User: A loop tyrosine of glycyl-tRNA synthetase subunit alpha, from Bacteroidota, sits cradled by the heavy chain of this antibody Fv. What holds the pair together?

Target: MDFKKTFLFFSFLAYCTFQAQTLNLYGGADQDQYLGCLNCDTFDKNSIWNKYSDYGNVYSSKSIWNTYGNYGSSYSTYSPWSSYASYPPVIVDQDGNFFGFLTLNTYKSERSELELAHILCKYHEDIKTDINGWYEKLFR

Starting Fv: VH: QVQLVQSGAEVKKPGASVKVSCKASGYTSTNNVIHWVRQAPGQGLEWMGWIAYNGGETKYAPRLQDRVTMTRDTSTSTVYMELSSLRSEDTAVYYCARKRSVSDMYWGQGTTVTVSS VL: DVVMTQSPLSLPVTLGQPASISCKSSQSRLDDDQADIINWFQQRPGQSPRRLIYWVSKRASGVPDRFSGSGSGTDFTLKISRVEAEDVGVYYCMQSLDSVNTFGQGTRLEIK

Co-folded model of the target and the binder:
């Protein structure tokens, strides 16, 4: 299961020395609050798909799945799920490449065009009720 | 086009306070983060803190947190940095810098603050 | 507290030759799981600073491709592939961690 590799479309020569690309989420007003890995497996301590991690637990203050948290509430200016967020999180890989904002705010300049970002935006309410099931659907 | 214009040079006595302004010219934007950075004569850059324009959240450098206050006035598109209990060591050029996105960062022209008897 | 140490502090370079500036974080308050947030700034004589590199390796808008950043962990590098006269100035690295930013002490680049 290697959604990371296919998601980034690295050249065939990169397969010989390939490092899996990790898509990380950063939030807060200055975009330096780590919010987890978007494409890590369910056992990774950094994965938004690990319901026991700081980033996948629906009760964690650092989780985009926490409906009452700064990073998961539909009303928070720091949340990807607020249509008017001023400070939505950014997607950056391990090498510092910027892949846009994860946000429902369609007016946000540099809103991510990643398919994974669109899926998260479309299904976030469903995902947070069945994190493991959605991981299997998206990454198996 | 956005430019940051800072208030003019200041001369202060030890123990006083200084309040430096930083105004965005052109269109107002509510999702900026404004950093303050100072540079003492012949020295390197020192980060002082930031203020999120929307909502007014602040973070301050630990060394300065007891003396620095950052505020904003949304009606005039202006942020302020106030430093109290001034010492001669606070003599510096004070810069504001606007971060609008991951890649966009713009700097004001700098404000010289001189603290002398 | 994080200390960012730059090396060298003074860097005389012949026009057209490469330059390399190192930046090291003194004590990792970085979680290995949080990406390094490293910026590089240039300050030309008499001017405000400007950002050259963000997120370790990403060039800011308008920055020539002769500038590149790299590194991970505690060790980071800014490289200039071919130094030009306009590159004279002081270069600073900066690390962001938990909304606190820390500058290195600066590297003065001069033309021999």
């Amino acid at each position: 299961m290697d959604f990371k590799k296919t998601f980034l479309f690295f050249s065939f020569l990169a397969y010989c020395t390939f490092q899996a690309q990790t898509l990380n989420l950063y939030g807060g007003a200055d975009q330096d609050q780590y919010l987890g890995c978007l494409n890590c497996d369910t056992f990774d301590k950094n994965s938004i798909w690990n319901k026991y991690s700081d980033y996948g637990n629906v009760y964690s203050s650092k989780s985009i799945w926490n409906t009452y948290g700064n990073y998961g509430s539909s009303y928070s200016t720091y949340s990807p799920w607020s249509s008017y967020a001023s400070y939505p999180p950014v997607i950056v890989d391990q090498d510092g490449n910027f892949f846009g904002f994860l946000t429902l705010n369609t007016y946000k300049s540099e809103r991510s065009e990643l398919e994974l970002a669109h899926i998260l935006c479309k299904y976030h309410e469903d995902i947070k009720t069945d994190i493991n099931g959605w991981y299997e659907k998206l990454f198996r | 086009q956005v430019q940051l214009v800072q208030s003019g040079a200041e001369v202060k006595k030890p123990g006083a306070s200084v309040k430096v302004s930083c105004k965005a010219s052109g269109y107002t934007s509510t999702n900026n983060v404004i950093h303050w950075v100072r540079q003492a004569p012949g020295q390197g850059l020192e980060w002082m803190g930031w203020i999120a324009y929307n909502g007014g959240e602040t973070k301050y450098a630990p060394r300065l947190q007891d003396r620095v206050t950052m505020t904003r006035d949304t009606s005039t598109s202006t942020v302020y940095m106030e430093l109290s209990s001034l010492r001669s060591e606070d003599t510096a050029v004070y810069y504001c810098a606007r971060k609008r996105s991951v890649s966009d960062m713009y700097w004001g022209q700098g404000t010289t603050v001189t603290v002398s008897s | 507290d994080v200390v960012m140490t730059q090396s060298p502090l003074s860097l005389p370079v012949t026009l057209g030759q490469p330059a390399s500036i190192s930046c090291k974080s003194s004590q990792s308050r970085l979680d290995d799981d949080q990406a390094d947030i490293i910026n590089w700034f240039q300050q030309r004589p008499g001017q405000s600073p400007r950002r050259l590199i963000y997120w370790v390796s990403k060039r800011a808008s308008g920055v020539p491709d002769r500038f590149s950043g790299s590194g991970s962990g505690t060790d980071f590098t800014l490289k200039i592939s071919r130094v030009e006269a306009e590159d004279v100035g002081v270069y600073y690295c900066m690390q962001s961690l938990d909304s606190v930013n820390t500058f290195g002490q600066g590297t003065r680049l001069e033309i021999k």

Model: All structures and binding effects here are computed, not measured. Numbering is sequential along each chain; antibody residues carry VH or VL, and unprefixed ones are the target's. That tyrosine, Y87, meets CDR-H1 and CDR-H2. VH H35 and VH K99 bond to D30, while the light chain covers Y26, D32 and Y34.

User: VH A52 rests against Y87, and VL S99 hydrogen-bonds to D32. What do VH A52W and VL S99R do?

Model: The mutant ranks worse than the start, which remains the incumbent. It has no reliable pose, so crowding by either larger side chain is only a guess.

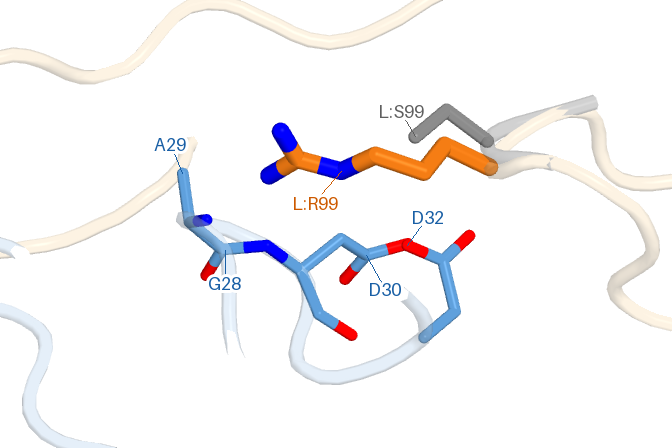
VL S99R is overlaid on the incumbent's pose near D30 and D32, with the old side chain gray, the new orange and target residues blue. These views use one predicted model apiece and draw its polar contacts as dashes; a bond that most other predictions lack is treated as absent in the text.

User: What about VH A52M at that Y87 contact, with VL D33S, where the aspartate grazes K45 and N46?

Model: Predicted binding is reduced, and the pose is again uncertain. VH position 52 may need to be small, though neither enlargement comes alone.

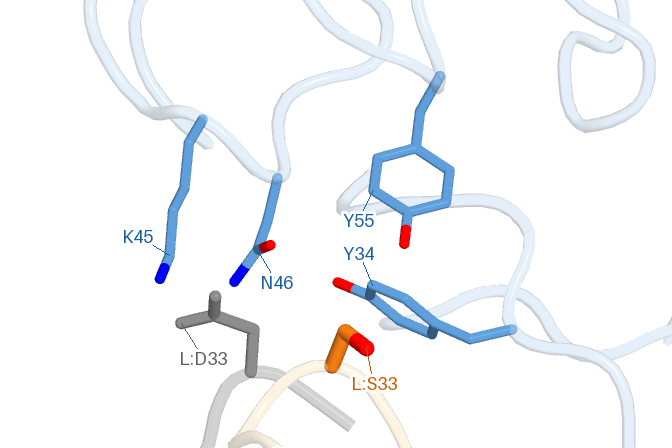
VL D33S is shown with Y34, K45 and N46.

User: Neither VH G55 nor VH R100 steadily touches the target. How do VH G55V and VH R100Q fare?

Model: This mutant scores far above the start and becomes the incumbent. The valine lies against T77 and Y87, the glutamine makes no lasting contact, and VL K58 now meets G96. Added nonpolar packing plausibly helps, but so might removing the arginine.

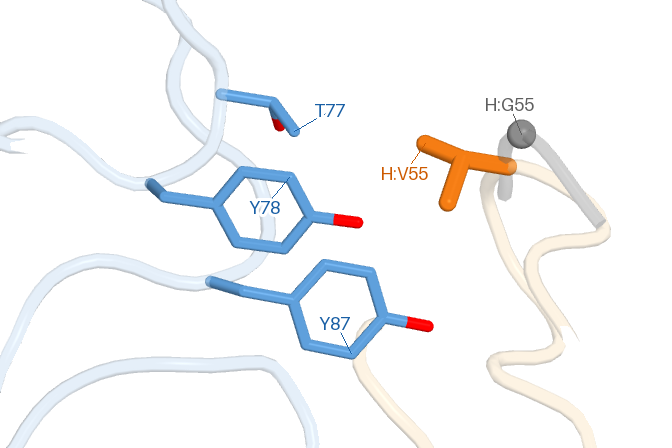
VH G55V is shown with T77, Y78 and Y87.

User: In CDR-H3, VH K99 forms a salt bridge with D30 and bonds to its backbone; VL S96 brushes D32. What follows from VH K99H and VL S96A?

Model: The mutant is predicted to bind far more weakly and cannot be placed with confidence. Histidine, shorter and mostly neutral, probably cannot replace lysine's charge pairing.

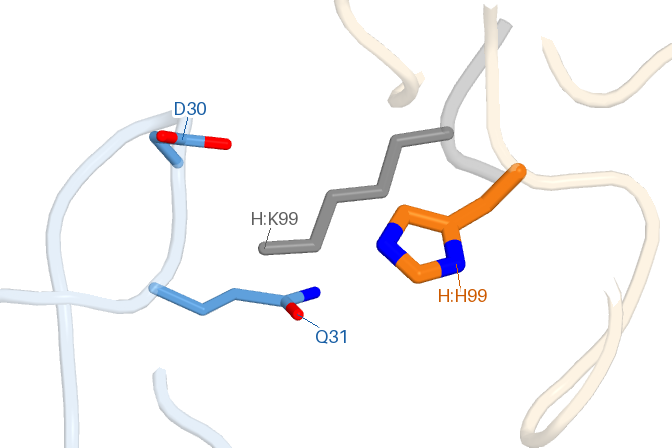
VH K99H is overlaid on the incumbent's pose near D30 and Q31.

User: VH S101 skims E110, and VL I37 lies against Y26 and D32. What about VH S101R with VL I37D?

Model: It is inferior by the score. The arginine forms a salt bridge with E110, but the aspartate leaves Y26 and scarcely reaches D32. Elsewhere, VL S99 gains a bond to D32 and VH N31 loses S86. Stripping hydrophobic cover and putting an acid beside D32 likely outweigh the gains.

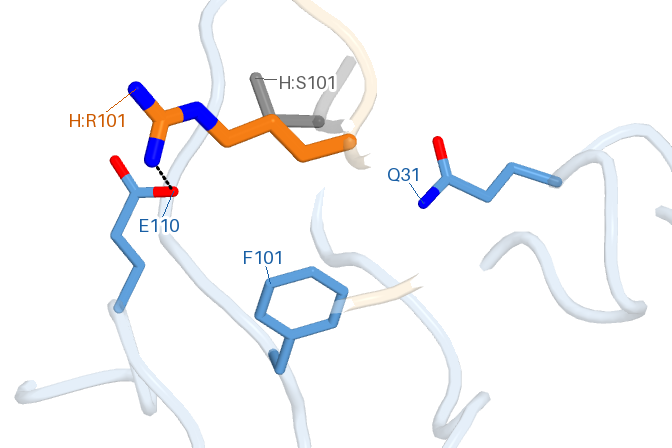
VH S101R is shown with Q31, F101 and E110.

User: And VH S101N with VL A35V, where the old residues lightly touch E110 and Y26, respectively?

Model: That ranks far worse, with no dependable pose to explain why. A branched valine might not fit beside Y26.

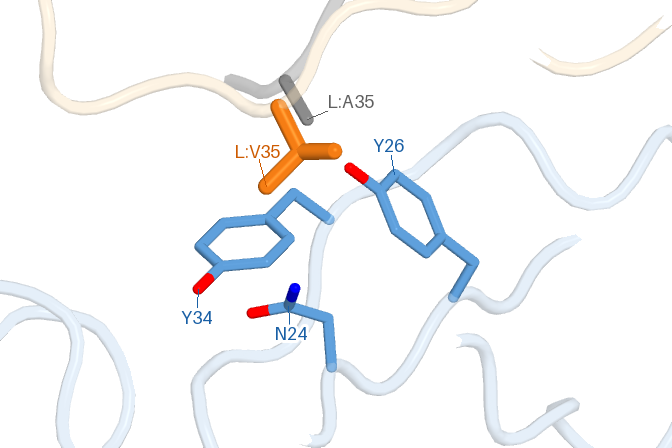
VL A35V is shown with N24, Y26 and Y34.

User: VH N54 contacts S86 and bonds to Y87, while VL D33 now pairs with K45. What do VH N54R and VL D33E change?

Model: Predicted binding is essentially unchanged, so the incumbent stays. The arginine keeps the packing and the backbone bond to Y87, though another bond to Y87 goes. The glutamate loses K45 and only grazes Y34 and N46, suggesting that salt bridge is dispensable.

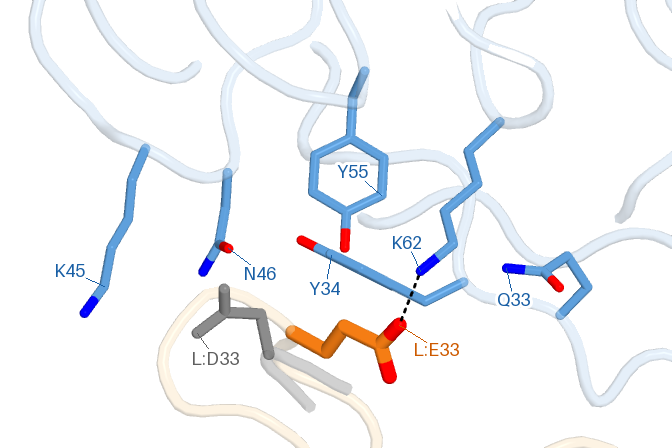
VL D33E is shown with Y34, K45 and N46.

User: VH N31, in CDR-H1, leans on S86. What does VH N31D do alone?

Model: Predicted binding is improved, and the substitution carries forward. Aspartate keeps the S86 contact and adds a salt bridge to K108, although VL D33 loses its own to K45. A complementary charge on a similar shape is the likely benefit.

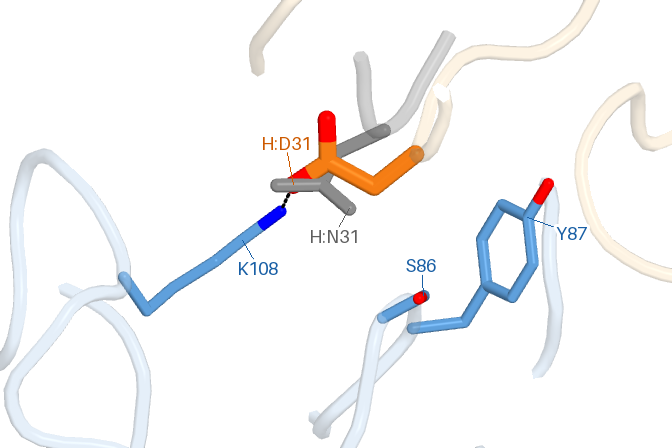
VH N31D is shown with S86, Y87 and K108.

User: VH E57 hydrogen-bonds to Y78; VL K58 touches G96 and bonds to N97. How about VH E57F and VL K58Q?

Model: The mutant scores far below the incumbent, and its placement is unresolved. Phenylalanine cannot supply the Y78 hydrogen bond, and glutamine may suit the lysine's loop contacts less well.

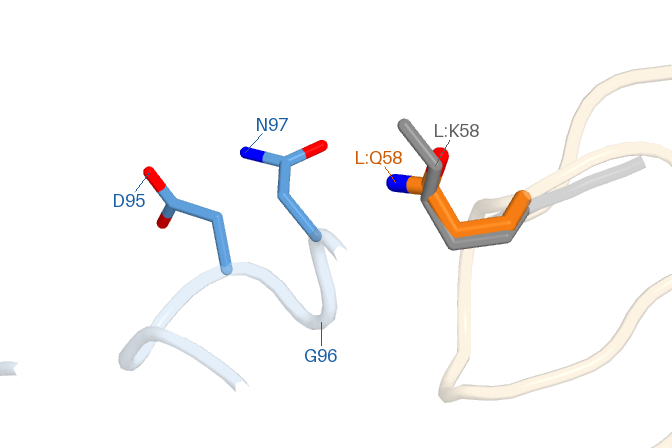
VL K58Q is overlaid on the incumbent's pose near D95, G96 and N97.

User: VH K99 holds D30, and VL Q34 rests on Y34. What happens with VH K99R and VL Q34Y?

Model: Predicted binding is greatly reduced. Arginine retains the salt bridge but trades the D30 backbone bond for one to Q31, and the new tyrosine hardly meets Y34. VH V55 also loses Y87, while VL S99 gains a bond to D32. Charge alone may not suffice at VH position 99, though the tyrosine could share the blame.

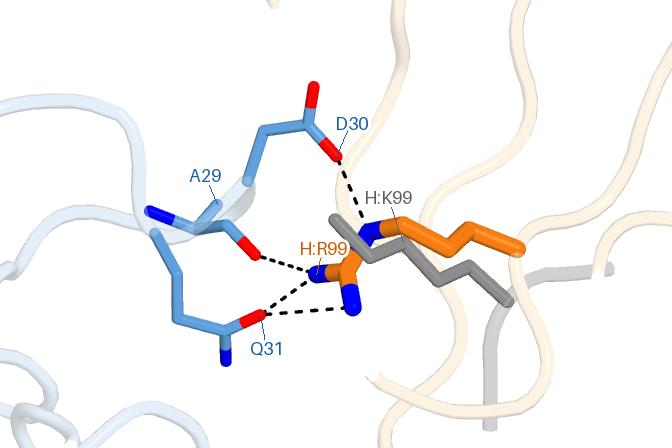
VH K99R is shown with A29, D30 and Q31.

User: And VH V55H with VL Q34L, replacing residues that sit against Y87 and Y34?

Model: It ranks far worse. No trustworthy pose emerges; histidine may be too bulky beside Y87, but the leucine's effect cannot be separated.

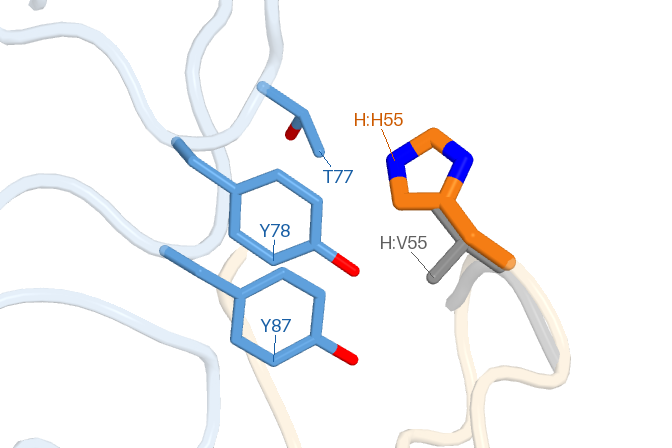
VH V55H is overlaid on the incumbent's pose near T77, Y78 and Y87.

User: VH N32 and VH N54 both make backbone bonds with Y87, and the latter also bonds to S86. What of VH N32F and VH N54D?

Model: The mutant is superior by the score, and both substitutions are kept. The contacts stay the same, so they do not explain the gain.

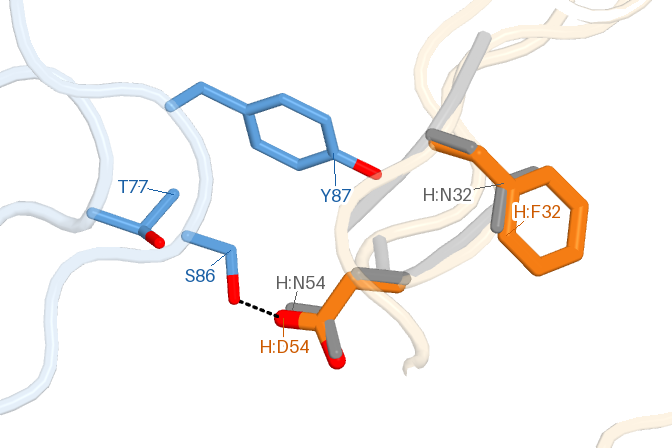
VH N54D and VH N32F are shown with T77, S86 and Y87.

User: VH E57 bonds to Y78, and VL Q34 contacts Y34. How do VH E57D and VL Q34P compare?

Model: This mutant is predicted to bind more tightly and becomes the incumbent. Both contacts persist, VH V55 regains T77, and VL D33 settles against Y34. Links from VH S101 to E110 and from VL D31 to K45 and N46 disappear. Proline may stiffen CDR-L1 favorably, or the shorter acid may seat CDR-H2 better.

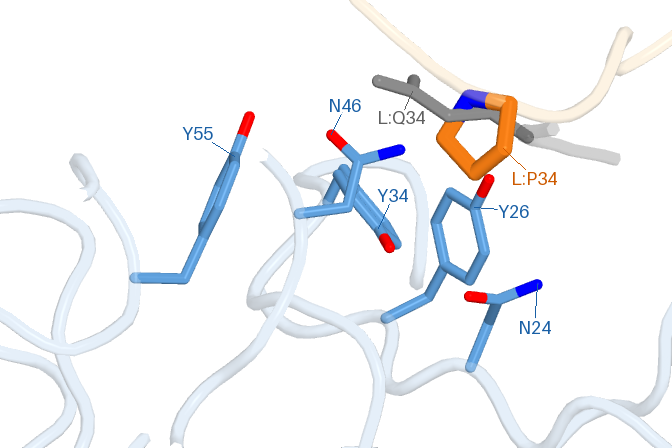
VL Q34P is shown with Y26, Y34 and N46.

User: VH D31 pairs with K108, and VH D54 bonds to S86. What about VH D31L and VH D54E?

Model: It scores below the incumbent. Leucine touches Y87, F101 and K108 without a salt bridge, and glutamate keeps its packing but drops the S86 hydrogen bond. The extra nonpolar contact apparently fails to repay those losses.

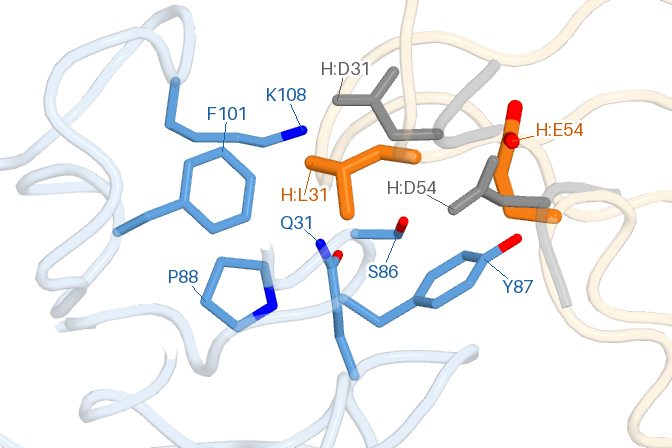
VH D31L and VH D54E are shown with S86, Y87, F101 and K108.

User: VH S101 brushes Q31 and E110, and VL S96 skims D32. What do VH S101K and VL S96N bring?

Model: Predicted binding is about unchanged, and neither is kept. Lysine forms a salt bridge with E110, asparagine bonds to D32, and VL N101 bonds to D30. The cost of pulling these polar groups from water may cancel their benefit.

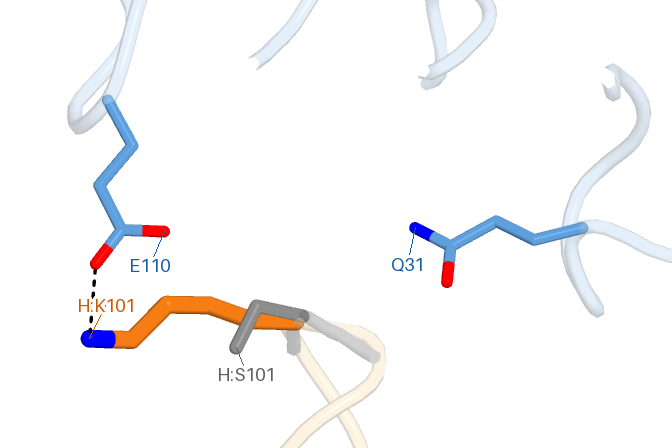
VH S101K is shown with Q31 and E110.

User: Which design ranks best overall?

Model: The incumbent, which scores far above the start and has a confidently predicted interface. It carries VH N31D, VH N32F, VH N54D, VH G55V, VH E57D, VH R100Q and VL Q34P.

Final Fv: VH: QVQLVQSGAEVKKPGASVKVSCKASGYTSTDFVIHWVRQAPGQGLEWMGWIAYDVGDTKYAPRLQDRVTMTRDTSTSTVYMELSSLRSEDTAVYYCARKQSVSDMYWGQGTTVTVSS VL: DVVMTQSPLSLPVTLGQPASISCKSSQSRLDDDPADIINWFQQRPGQSPRRLIYWVSKRASGVPDRFSGSGSGTDFTLKISRVEAEDVGVYYCMQSLDSVNTFGQGTRLEIK

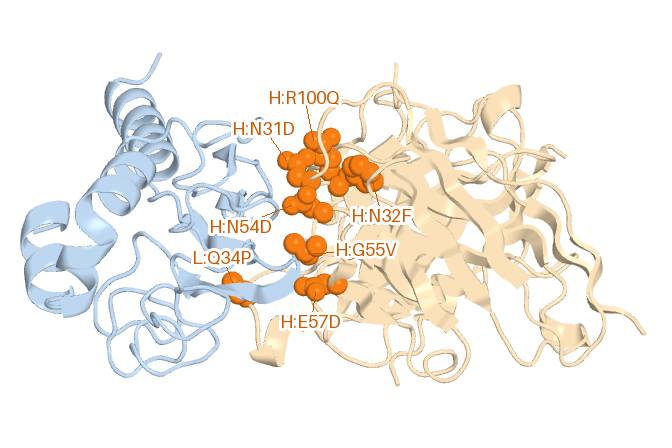
The final complex shows the target pale blue, the binder pale orange and side chains that differ from the start as orange spheres.

User: What does this target want from a binder?

Model: The predictions favor a close fit around Y87 and T77, with backbone bonds to Y87, a small VH A52 and a compact, nonpolar VH V55. Around these they favor short acids: VH D31 for K108, VH D54 for S86 and VH D57 for Y78. D30 is best served by VH K99, alongside VH H35 and VH W50. Hydrophobic VL I37 and VL W55 cover Y26, VL P34 meets Y34, and VL K58 reaches D95 through N97.

They disfavor bulk at VH 52 or VL 35, an acid at VL 37, and replacing VH K99, while extra charge pairing with E110 shows no net benefit. Only VH N31D is assessed alone, so the other preferences remain inferences from paired substitutions and modelled contacts.